The starting design is a nanobody that sits against the C-terminal end of its target, a Stage 0 sporulation protein A homolog.

Target sequence: MKTVLIIEDNPTNAKLVRDILQLHGYNTLEATTAQLGITLAKEKRPDLIVMDIGLPGMDGLTATQLLKTDPVTAPIPILALTAYAMKGDAEKCFAAGCSAYLPKPISITGLLTQVKLLSGD

Starting nanobody, numbered sequentially: EVQLVESGGGVVQPGGSLRLSCAASGFTVRDHHMYWYRQAAGIERELIASISKRGRTHYVDSVKGRFTISRDNSENTMYLQMNSLRAEDTGLYYCAARVRSRSSPPGRYWGQGTLVTVSS

The two are predicted to dock like this:
């Protein structure tokens, strides 16, 4: 069973991602801040991270860079969730080390497809 | 040193086929999760297909049923068989791998890309 760490401060978005993933057979861990998310990624070593880029405080791109510089967490694929629809936003995610991205609002089909592609479930 | 080199891109008519190759060095394709991405002009790079180290494959809907990912362990090469090609399949195709090796930093490695043009 694959474990997905969800790093998202908005409780509605977190619940949506959690409910979709749990219904489809994934274990989930949740963090409402980037710092807690980094701590959980190191301790629990999830199979995939779903990262909200627009986190308050430390943003998700910075958190992604930190995760990718630590050898313990660097192998963990990161799926970025972004409200940004501007040209170049996906390339910013890839440059920070994300493995893929999804725009908000989150589609059920989009989330499941990308999670399967990245986790190999 | 980990390297990925794509080849097999070219010009093809709609409805035609191409097979892309991703030759790997510095790790064994059989033991690693590998991916195909594409980037069309004016569009962001997208993840379109993957193969797990156990051989499970996944595809985005736009290519499912037309594209097939596979690998040949004796040639240490991953392939993307692309059938029933359409104009919207035109773009630069990249392979990538999530490598966990003692001789290389763990992480994701990218190829340089190979161009596919679908035009009449």
């Amino acid at each position: 069973m694959k474990t997905v760490l969800i790093i998202e401060d908005n409780p509605t978005n977190a619940k949506l991602v959690r409910d979709i993933l749990q219904l489809h057979g994934y274990n989930t861990l949740e963090a409402t801040t980037a710092q807690l998310g980094i701590t959980l990624a190191k301790e629990k070593r999830p199979d995939l991270i779903v990262m909200d880029i627009g986190l308050p405080g430390m943003d998700g791109l910075t958190a992604t860079q930190l995760l990718k510089t630590d050898p313990v967490t660097a192998p963990i694929p990161i799926l970025a969730l972004t409200a940004y629809a501007m040209k170049g936003d996906a390339e910013k995610c890839f440059a920070a080390g994300c493995s893929a991205y999804l725009p908000k609002p989150i589609s059920i089909t989009g989330l499941l497809t990308q999670v399967k592609l990245l986790s190999g479930d | 040193e980990v390297q990925l080199v794509e080849s097999g891109g070219g010009v093809v008519q709609p409805g035609g086929s191409l097979r892309l190759s991703c030759a790997a060095s510095g790790f064994t394709v059989r033991d690693h999760h590998m991916y195909w991405y594409r980037q069309a002009a004016g569009i962001e790079r997208e993840l379109i297909a993957s193969i797990s180290k156990r051989g499970r494959t996944h595809y985005v809907d736009s290519v499912k049923g037309r594209f097939t990912i596979s690998r040949d362990n004796s040639e240490n090469t991953m392939y993307l068989q692309m059938n029933s090609l359409r104009a919207e399949d035109t773009g630069l195709y990249y392979c990538a791998a999530r490598v966990r090796s003692r001789s290389s930093p763990p992480g994701r490695y990218w190829g340089q890309g190979t161009l596919v043009t679908v035009s009449s």

The binder's CDR1 and CDR2 loops gather around target residues Lys116 to Asp121, the end of the last helix and its tail. Its framework covers target Phe94, while CDR3 reaches target Pro75, Pro77 and Ser99. All structures and binding effects here come from computation, not measurement. Each design mutates the reference, meaning the best binder so far.

## Design 1

Q: With phenylalanine in place of Arg108, which way does binding move?

A: Sharply upward, by prediction. This CDR3 position gives up a hydrogen bond to target Ser99 but still rests against it, suggesting that an uncharged ring suits the spot. Binder Tyr35 and Arg98 also gain hydrogen bonds to the target backbone. This becomes the reference.

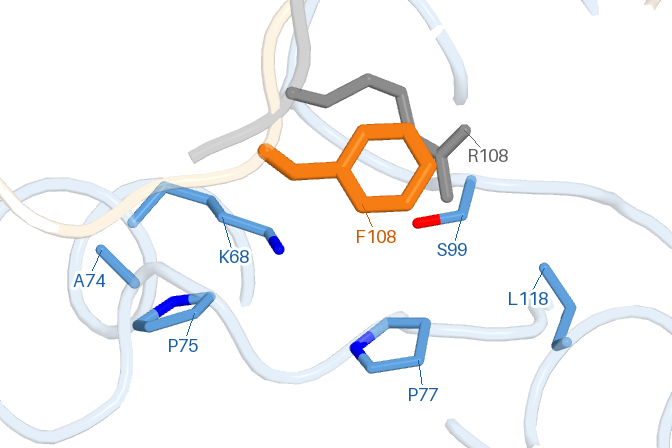
Phenylalanine (orange) in place of Arg108 (gray), with target residues including Pro77 and Ser99 in blue. Only one of the repeated predictions is pictured each time, with dashes for its possible hydrogen bonds; the description keeps to bonds found in a majority of the models.

## Design 2

Q: Do methionine, isoleucine and aspartate in place of Pro106, Gly107 and Phe108 reduce binding?

A: Yes, predicted binding falls. Met106 loses the proline's contact with target Pro71, and Ile107 finds no steady partner. Asp108 hydrogen-bonds to target Ser99, but that polar link may be a poor exchange for the ring's packing.

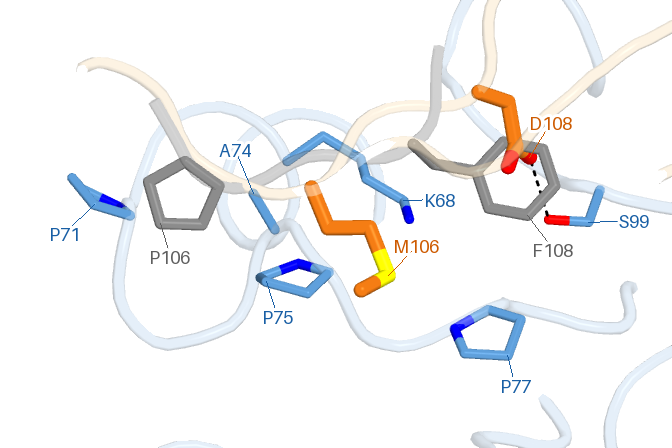
Aspartate and methionine in place of Phe108 and Pro106, near target Pro71, Pro75 and Ser99.

## Design 3

Q: Might phenylalanine in place of Arg98 and leucine in place of Phe108 make a weaker binder?

A: Yes, a much weaker one is predicted. Phe98 lies against target Pro77 and Ser99 but cannot supply arginine's hydrogen bonds to the backbone of target Asp47 and Pro75. Leu108 only grazes the target. Either CDR3 loss could matter.

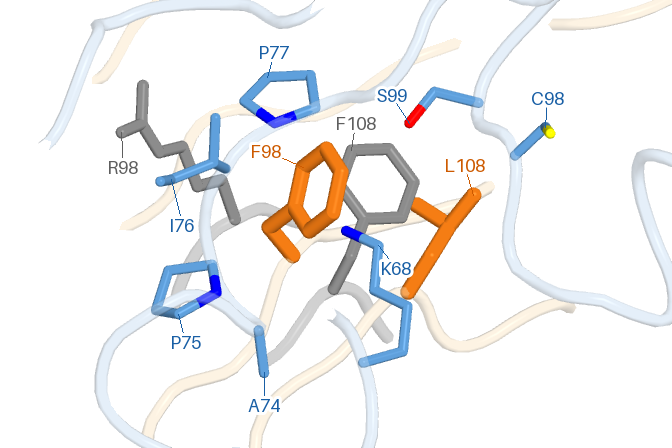
Phenylalanine and leucine in place of Arg98 and Phe108, near target Pro75, Pro77 and Ser99.

## Design 4

Q: What do valine, serine and arginine in place of His33, Lys53 and Ser103 do to affinity?

A: They leave predicted affinity about where it is. In CDR1, both histidine and valine merely brush the target's tail, and the other positions have no steady contact before or after. The reference stays.

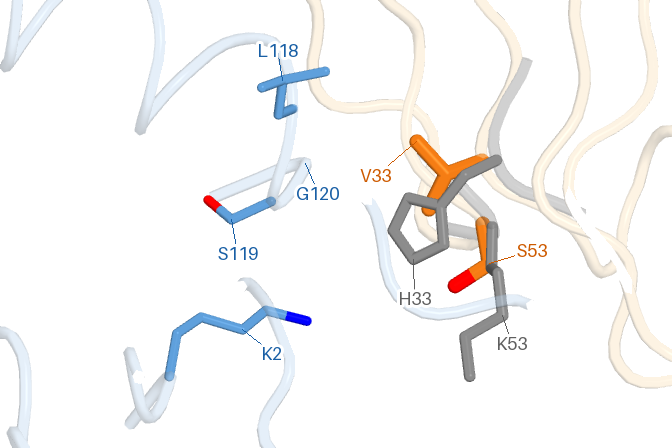
Valine and serine in place of His33 and Lys53, with target Leu118 to Gly120.

## Design 5

Q: Is arginine in place of Ser52 predicted to strengthen or weaken binding?

A: To weaken it. This CDR2 arginine keeps contact with target Gly120, adding a hydrogen bond to its backbone and a salt bridge to target Asp121. However, it brings positive charge near target Lys2, and binder His58 loses its packing against Asp121. Those costs may outweigh the new bonds.

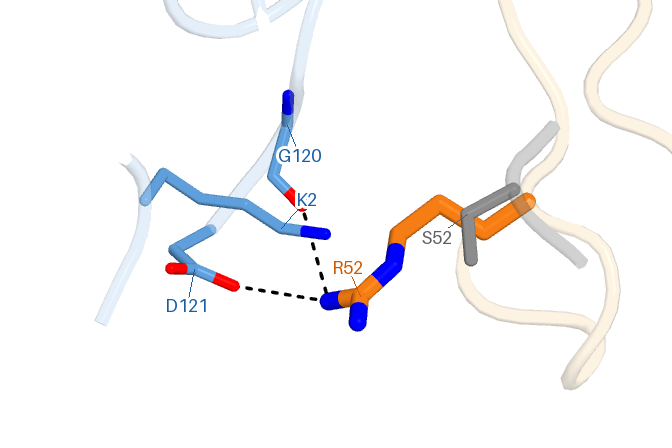
Arginine in place of Ser52, among target Lys2, Gly120 and Asp121.

## Design 6

Q: In which direction do arginine in place of Gly107 and tyrosine in place of Phe108 take binding?

A: Steeply downward, in the model. Tyr108 still meets target Ser99, while Arg107 has no stable contact and binder His58 lets go of target Asp121. The loop may need glycine's flexibility, or the added hydroxyl may fit poorly.

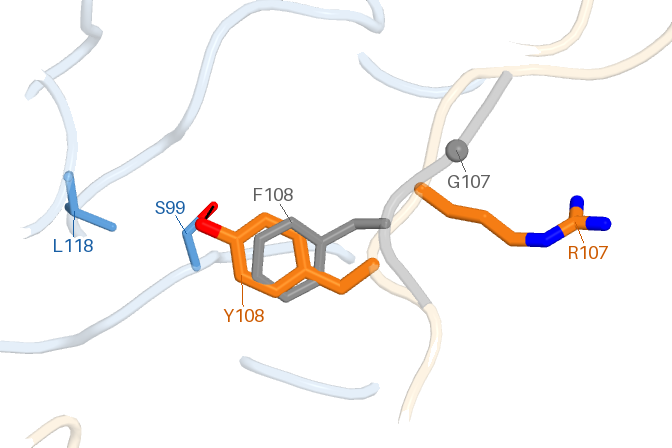
Tyrosine and arginine in place of Phe108 and Gly107, with target Ser99 and Leu118 and the old binder overlaid on the new pose.

## Design 7

Q: Is binding reduced by leucine in place of Ser50 and isoleucine in place of Arg56?

A: Yes, computed binding drops greatly. The original CDR2 residues hydrogen-bond to the target backbone, Ser50 at Leu117 and Arg56 at Asp121. Hydrocarbon side chains cannot do this, which probably explains the drop even though Leu50 stays in contact.

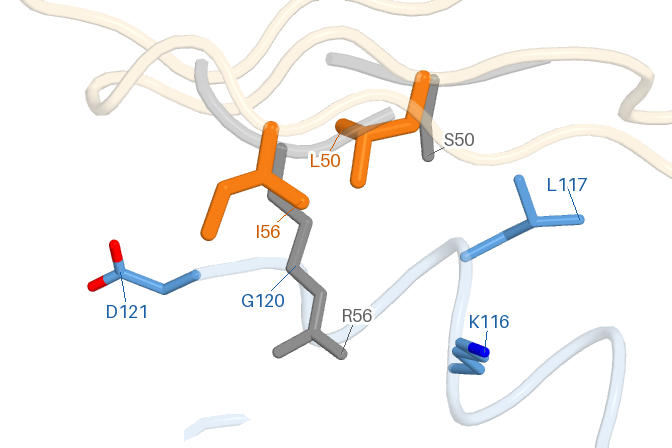
Leucine and isoleucine in place of Ser50 and Arg56, near target Leu117 and Asp121.

## Design 8

Q: Would tyrosine in place of Arg98 make this a weaker binder?

A: Yes, it is predicted to be weaker. Tyrosine still touches target Pro75 but loses Pro77 and the backbone hydrogen bonds, while binder Pro106 loses its own packing. A flexible, positive side chain seems to fit here better than a ring.

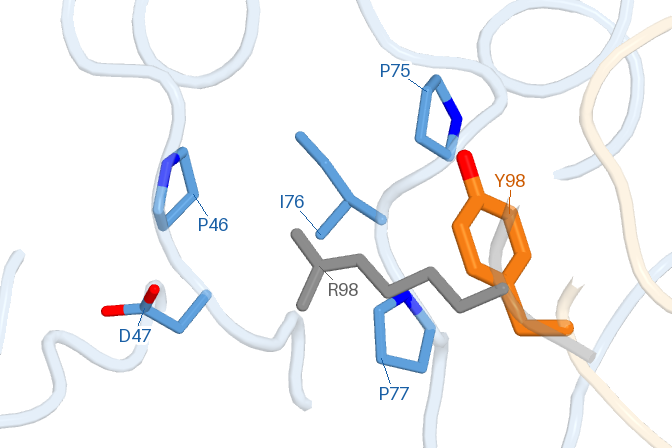
Tyrosine in place of Arg98, beside target Asp47, Pro75 and Pro77.

## Design 9

Q: What happens to affinity with valine in place of His33 and isoleucine in place of Arg100?

A: Modelled affinity hardly changes. Val33 remains at the fringe, and in CDR3 Ile100 leans on target Pro75 as arginine does, so that contact apparently needs no charge. Neither mutation is kept from this design.

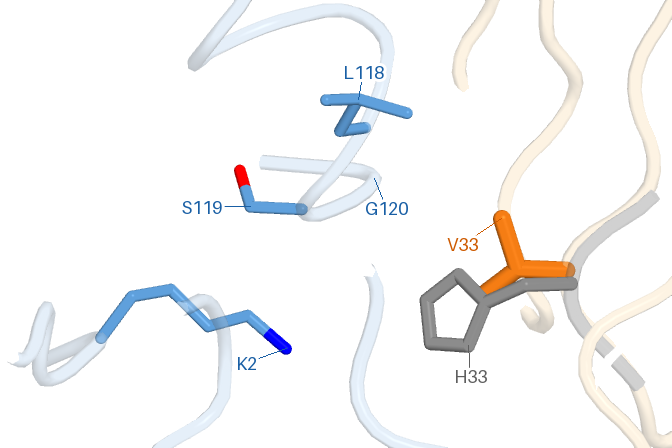
Valine in place of His33, near target Leu118 to Gly120.

## Design 10

Q: Should asparagine in place of Tyr35 and alanine in place of Ser52 strengthen or weaken binding?

A: They are predicted to weaken it greatly. Tyr35 in CDR1 presses against target Leu118 and hydrogen-bonds to its backbone, whereas the shorter asparagine scarcely reaches. Ala52 preserves contact with target Gly120, making the lost tyrosine the likelier cause.

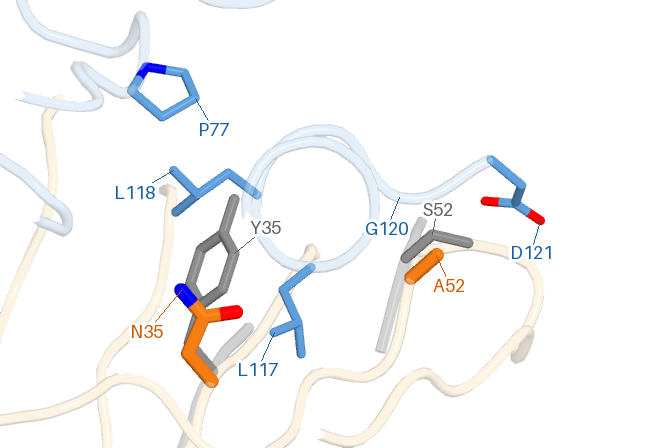
Asparagine and alanine in place of Tyr35 and Ser52, near target Leu118 and Gly120.

## Design 11

Q: With leucine in place of Asp31 and valine in place of Ser104, which way does binding shift?

A: Neither way, by prediction. These CDR1 and CDR3 positions make no lasting target contact in either form, so the added hydrophobic surface presumably has nothing to cover. The reference stays.

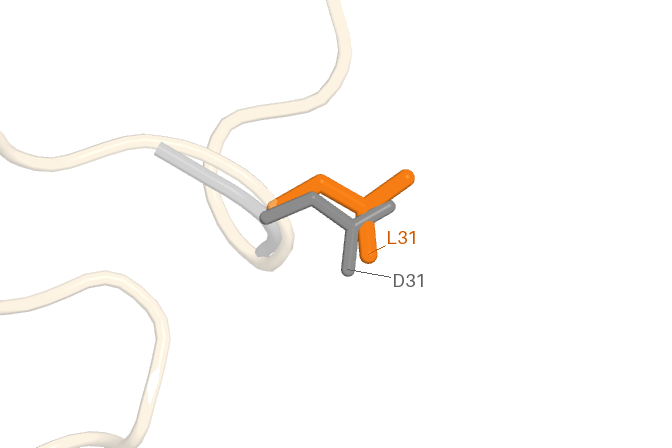
Leucine in place of Asp31, with no target residue near enough to show.

## Design 12

Q: Do isoleucine, valine and threonine in place of Pro106, Gly107 and Phe108 reduce binding?

A: Yes, a large reduction is predicted. This CDR3 stretch loses its hold on target Pro71, Pro75 and Ser99. The new side chains all branch close to the backbone, which may disfavor the loop shape that proline and glycine allow.

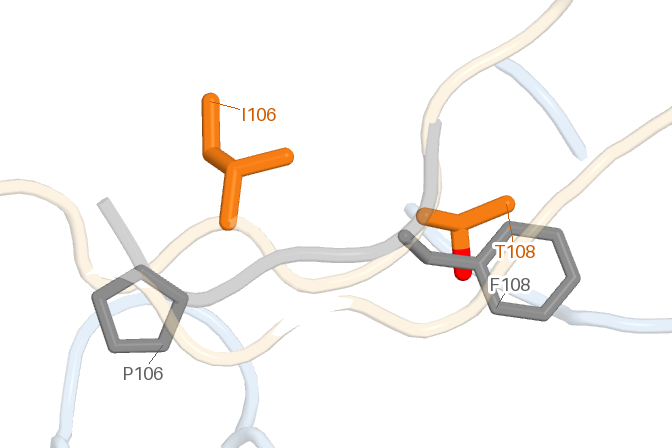
Isoleucine and threonine in place of Pro106 and Phe108, with the old binder overlaid on the new pose and no target residue close enough to draw.

## Design 13

Q: Might aspartate, valine and isoleucine in place of His33, Tyr35 and Gly107 give a weaker binder?

A: Yes, far weaker in the prediction. No reliable pose emerges, so new contacts cannot explain it. Removing the tyrosine that holds target Leu118 is one plausible contributor.

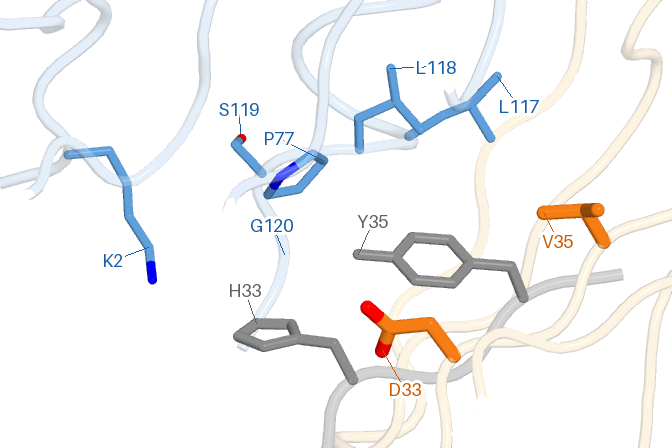
Aspartate and valine in place of His33 and Tyr35, with target Leu117 to Gly120.

## Design 14

Q: What do serine in place of Lys53 and arginine in place of Pro105 do to affinity?

A: They raise predicted affinity. Where proline has no steady contact, Arg105 reaches from CDR3 to hydrogen-bond with the backbone of target Thr69. Ser53 has no steady partner and also appears in the neutral Design 4, so arginine is the likelier contributor. Both enter the reference.

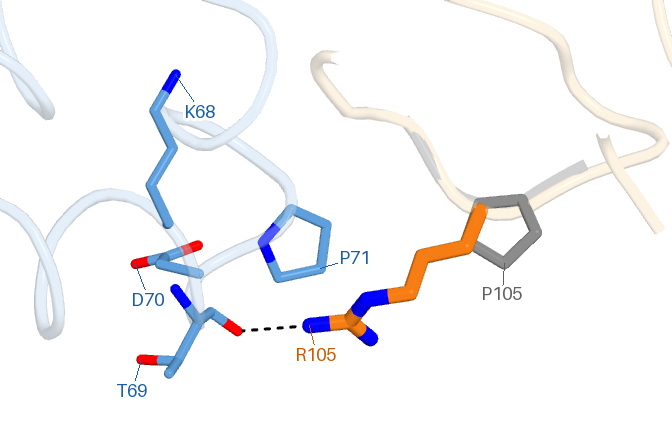
Arginine in place of Pro105, beside target Lys68 to Pro71.

## Design 15

Q: Are valines in place of His58 and Pro106 expected to strengthen or weaken binding?

A: They are expected to weaken it considerably. In CDR2, Val58 retains target Lys116 and Leu117 but loses Gly120 and the backbone bond to Asp121. Val106 loses target Pro71, and binder Arg98 loses its hydrogen bonds to the target backbone. Either loop could be responsible.

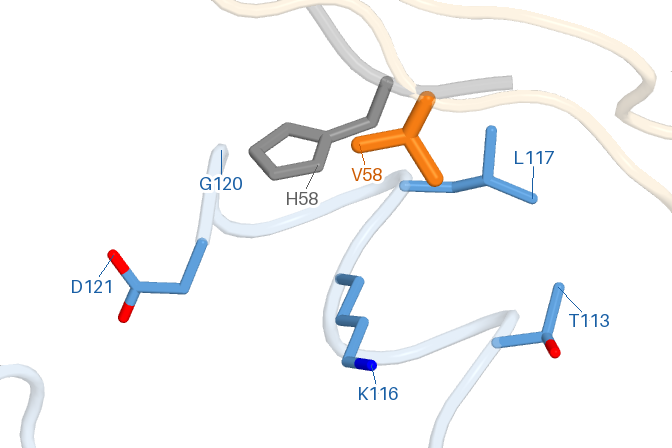
Valine in place of His58, near target Lys116, Leu117 and Asp121.

## Design 16

Q: Which way does binding go with leucine, lysine and isoleucine in place of His33, Arg98 and Arg100?

A: Upward: predicted binding improves. Leu33 keeps target Ser119 and adds Gly120, Lys98 stays against target Pro75 and Pro77, and Ile100 keeps Pro75. Positions 33 and 98 both give up hydrogen bonds to the target backbone, so the contacts do not readily explain the gain. All three mutations join the reference.

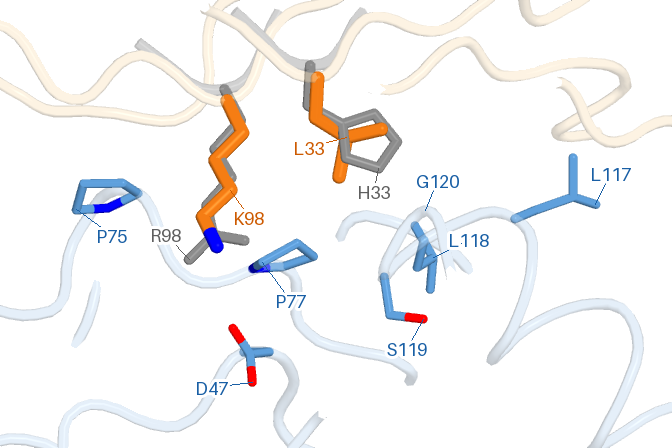
Lysine and leucine in place of Arg98 and His33, near target Pro75, Pro77, Ser119 and Gly120.

## Design 17

Q: Does isoleucine in place of His58 reduce binding?

A: No, predicted binding holds. Isoleucine loses target Asp121 but still covers Lys116, Leu117 and Gly120, suggesting that histidine's hydrogen bond is dispensable when this packing remains. The reference keeps histidine.

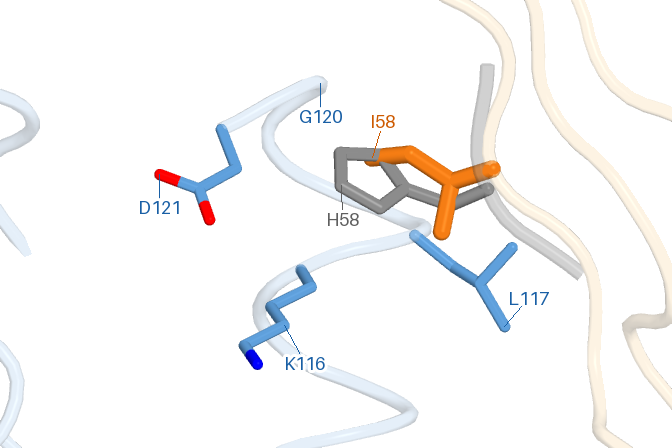
Isoleucine in place of His58, near target Lys116, Leu117, Gly120 and Asp121.

## What the target wants

The best overall is Design 16, predicted to bind far better than the start. It carries Leu33, Ser53, Lys98, Ile100, Arg105 and Phe108.

Final sequence: EVQLVESGGGVVQPGGSLRLSCAASGFTVRDHLMYWYRQAAGIERELIASISSRGRTHYVDSVKGRFTISRDNSENTMYLQMNSLRAEDTGLYYCAAKVISRSSRPGFYWGQGTLVTVSS

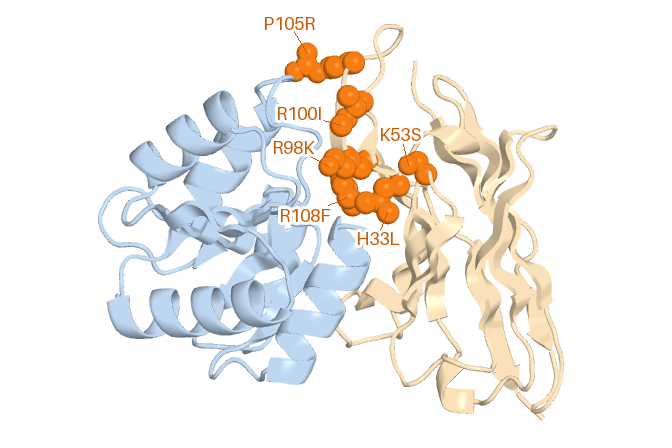
The final complex, with the target pale blue, the binder pale orange and the mutated side chains as orange spheres.

In CDR3, the predictions favor phenylalanine at 108 against target Pro77 and Ser99, the only gain traced to a single mutation. They also favor a long, positive side chain at 98 beside target Pro75 and Pro77, and probably arginine at 105 reaching target Thr69. Binder Pro106 and Gly107 seem worth keeping, although neither is changed alone.

Around the target's C-terminus, the favored designs retain binder Tyr35, Ser50 and Arg56, whose polar groups bond to the target backbone. Binder positions 33 and 58 tolerate hydrophobic side chains, as does 100 in CDR3. The unmutated framework supplies further contact, with Tyr37 on target Ser99, Leu47 on target Leu117 and Leu118, and Arg45 and Trp110 on target Phe94.

The predictions argue against an aromatic ring at 98, arginine at 52 near target Lys2, and combinations that strip the hydrogen bonds from 35, 50 and 56. Mutations that stay out of the target's reach appear to offer little.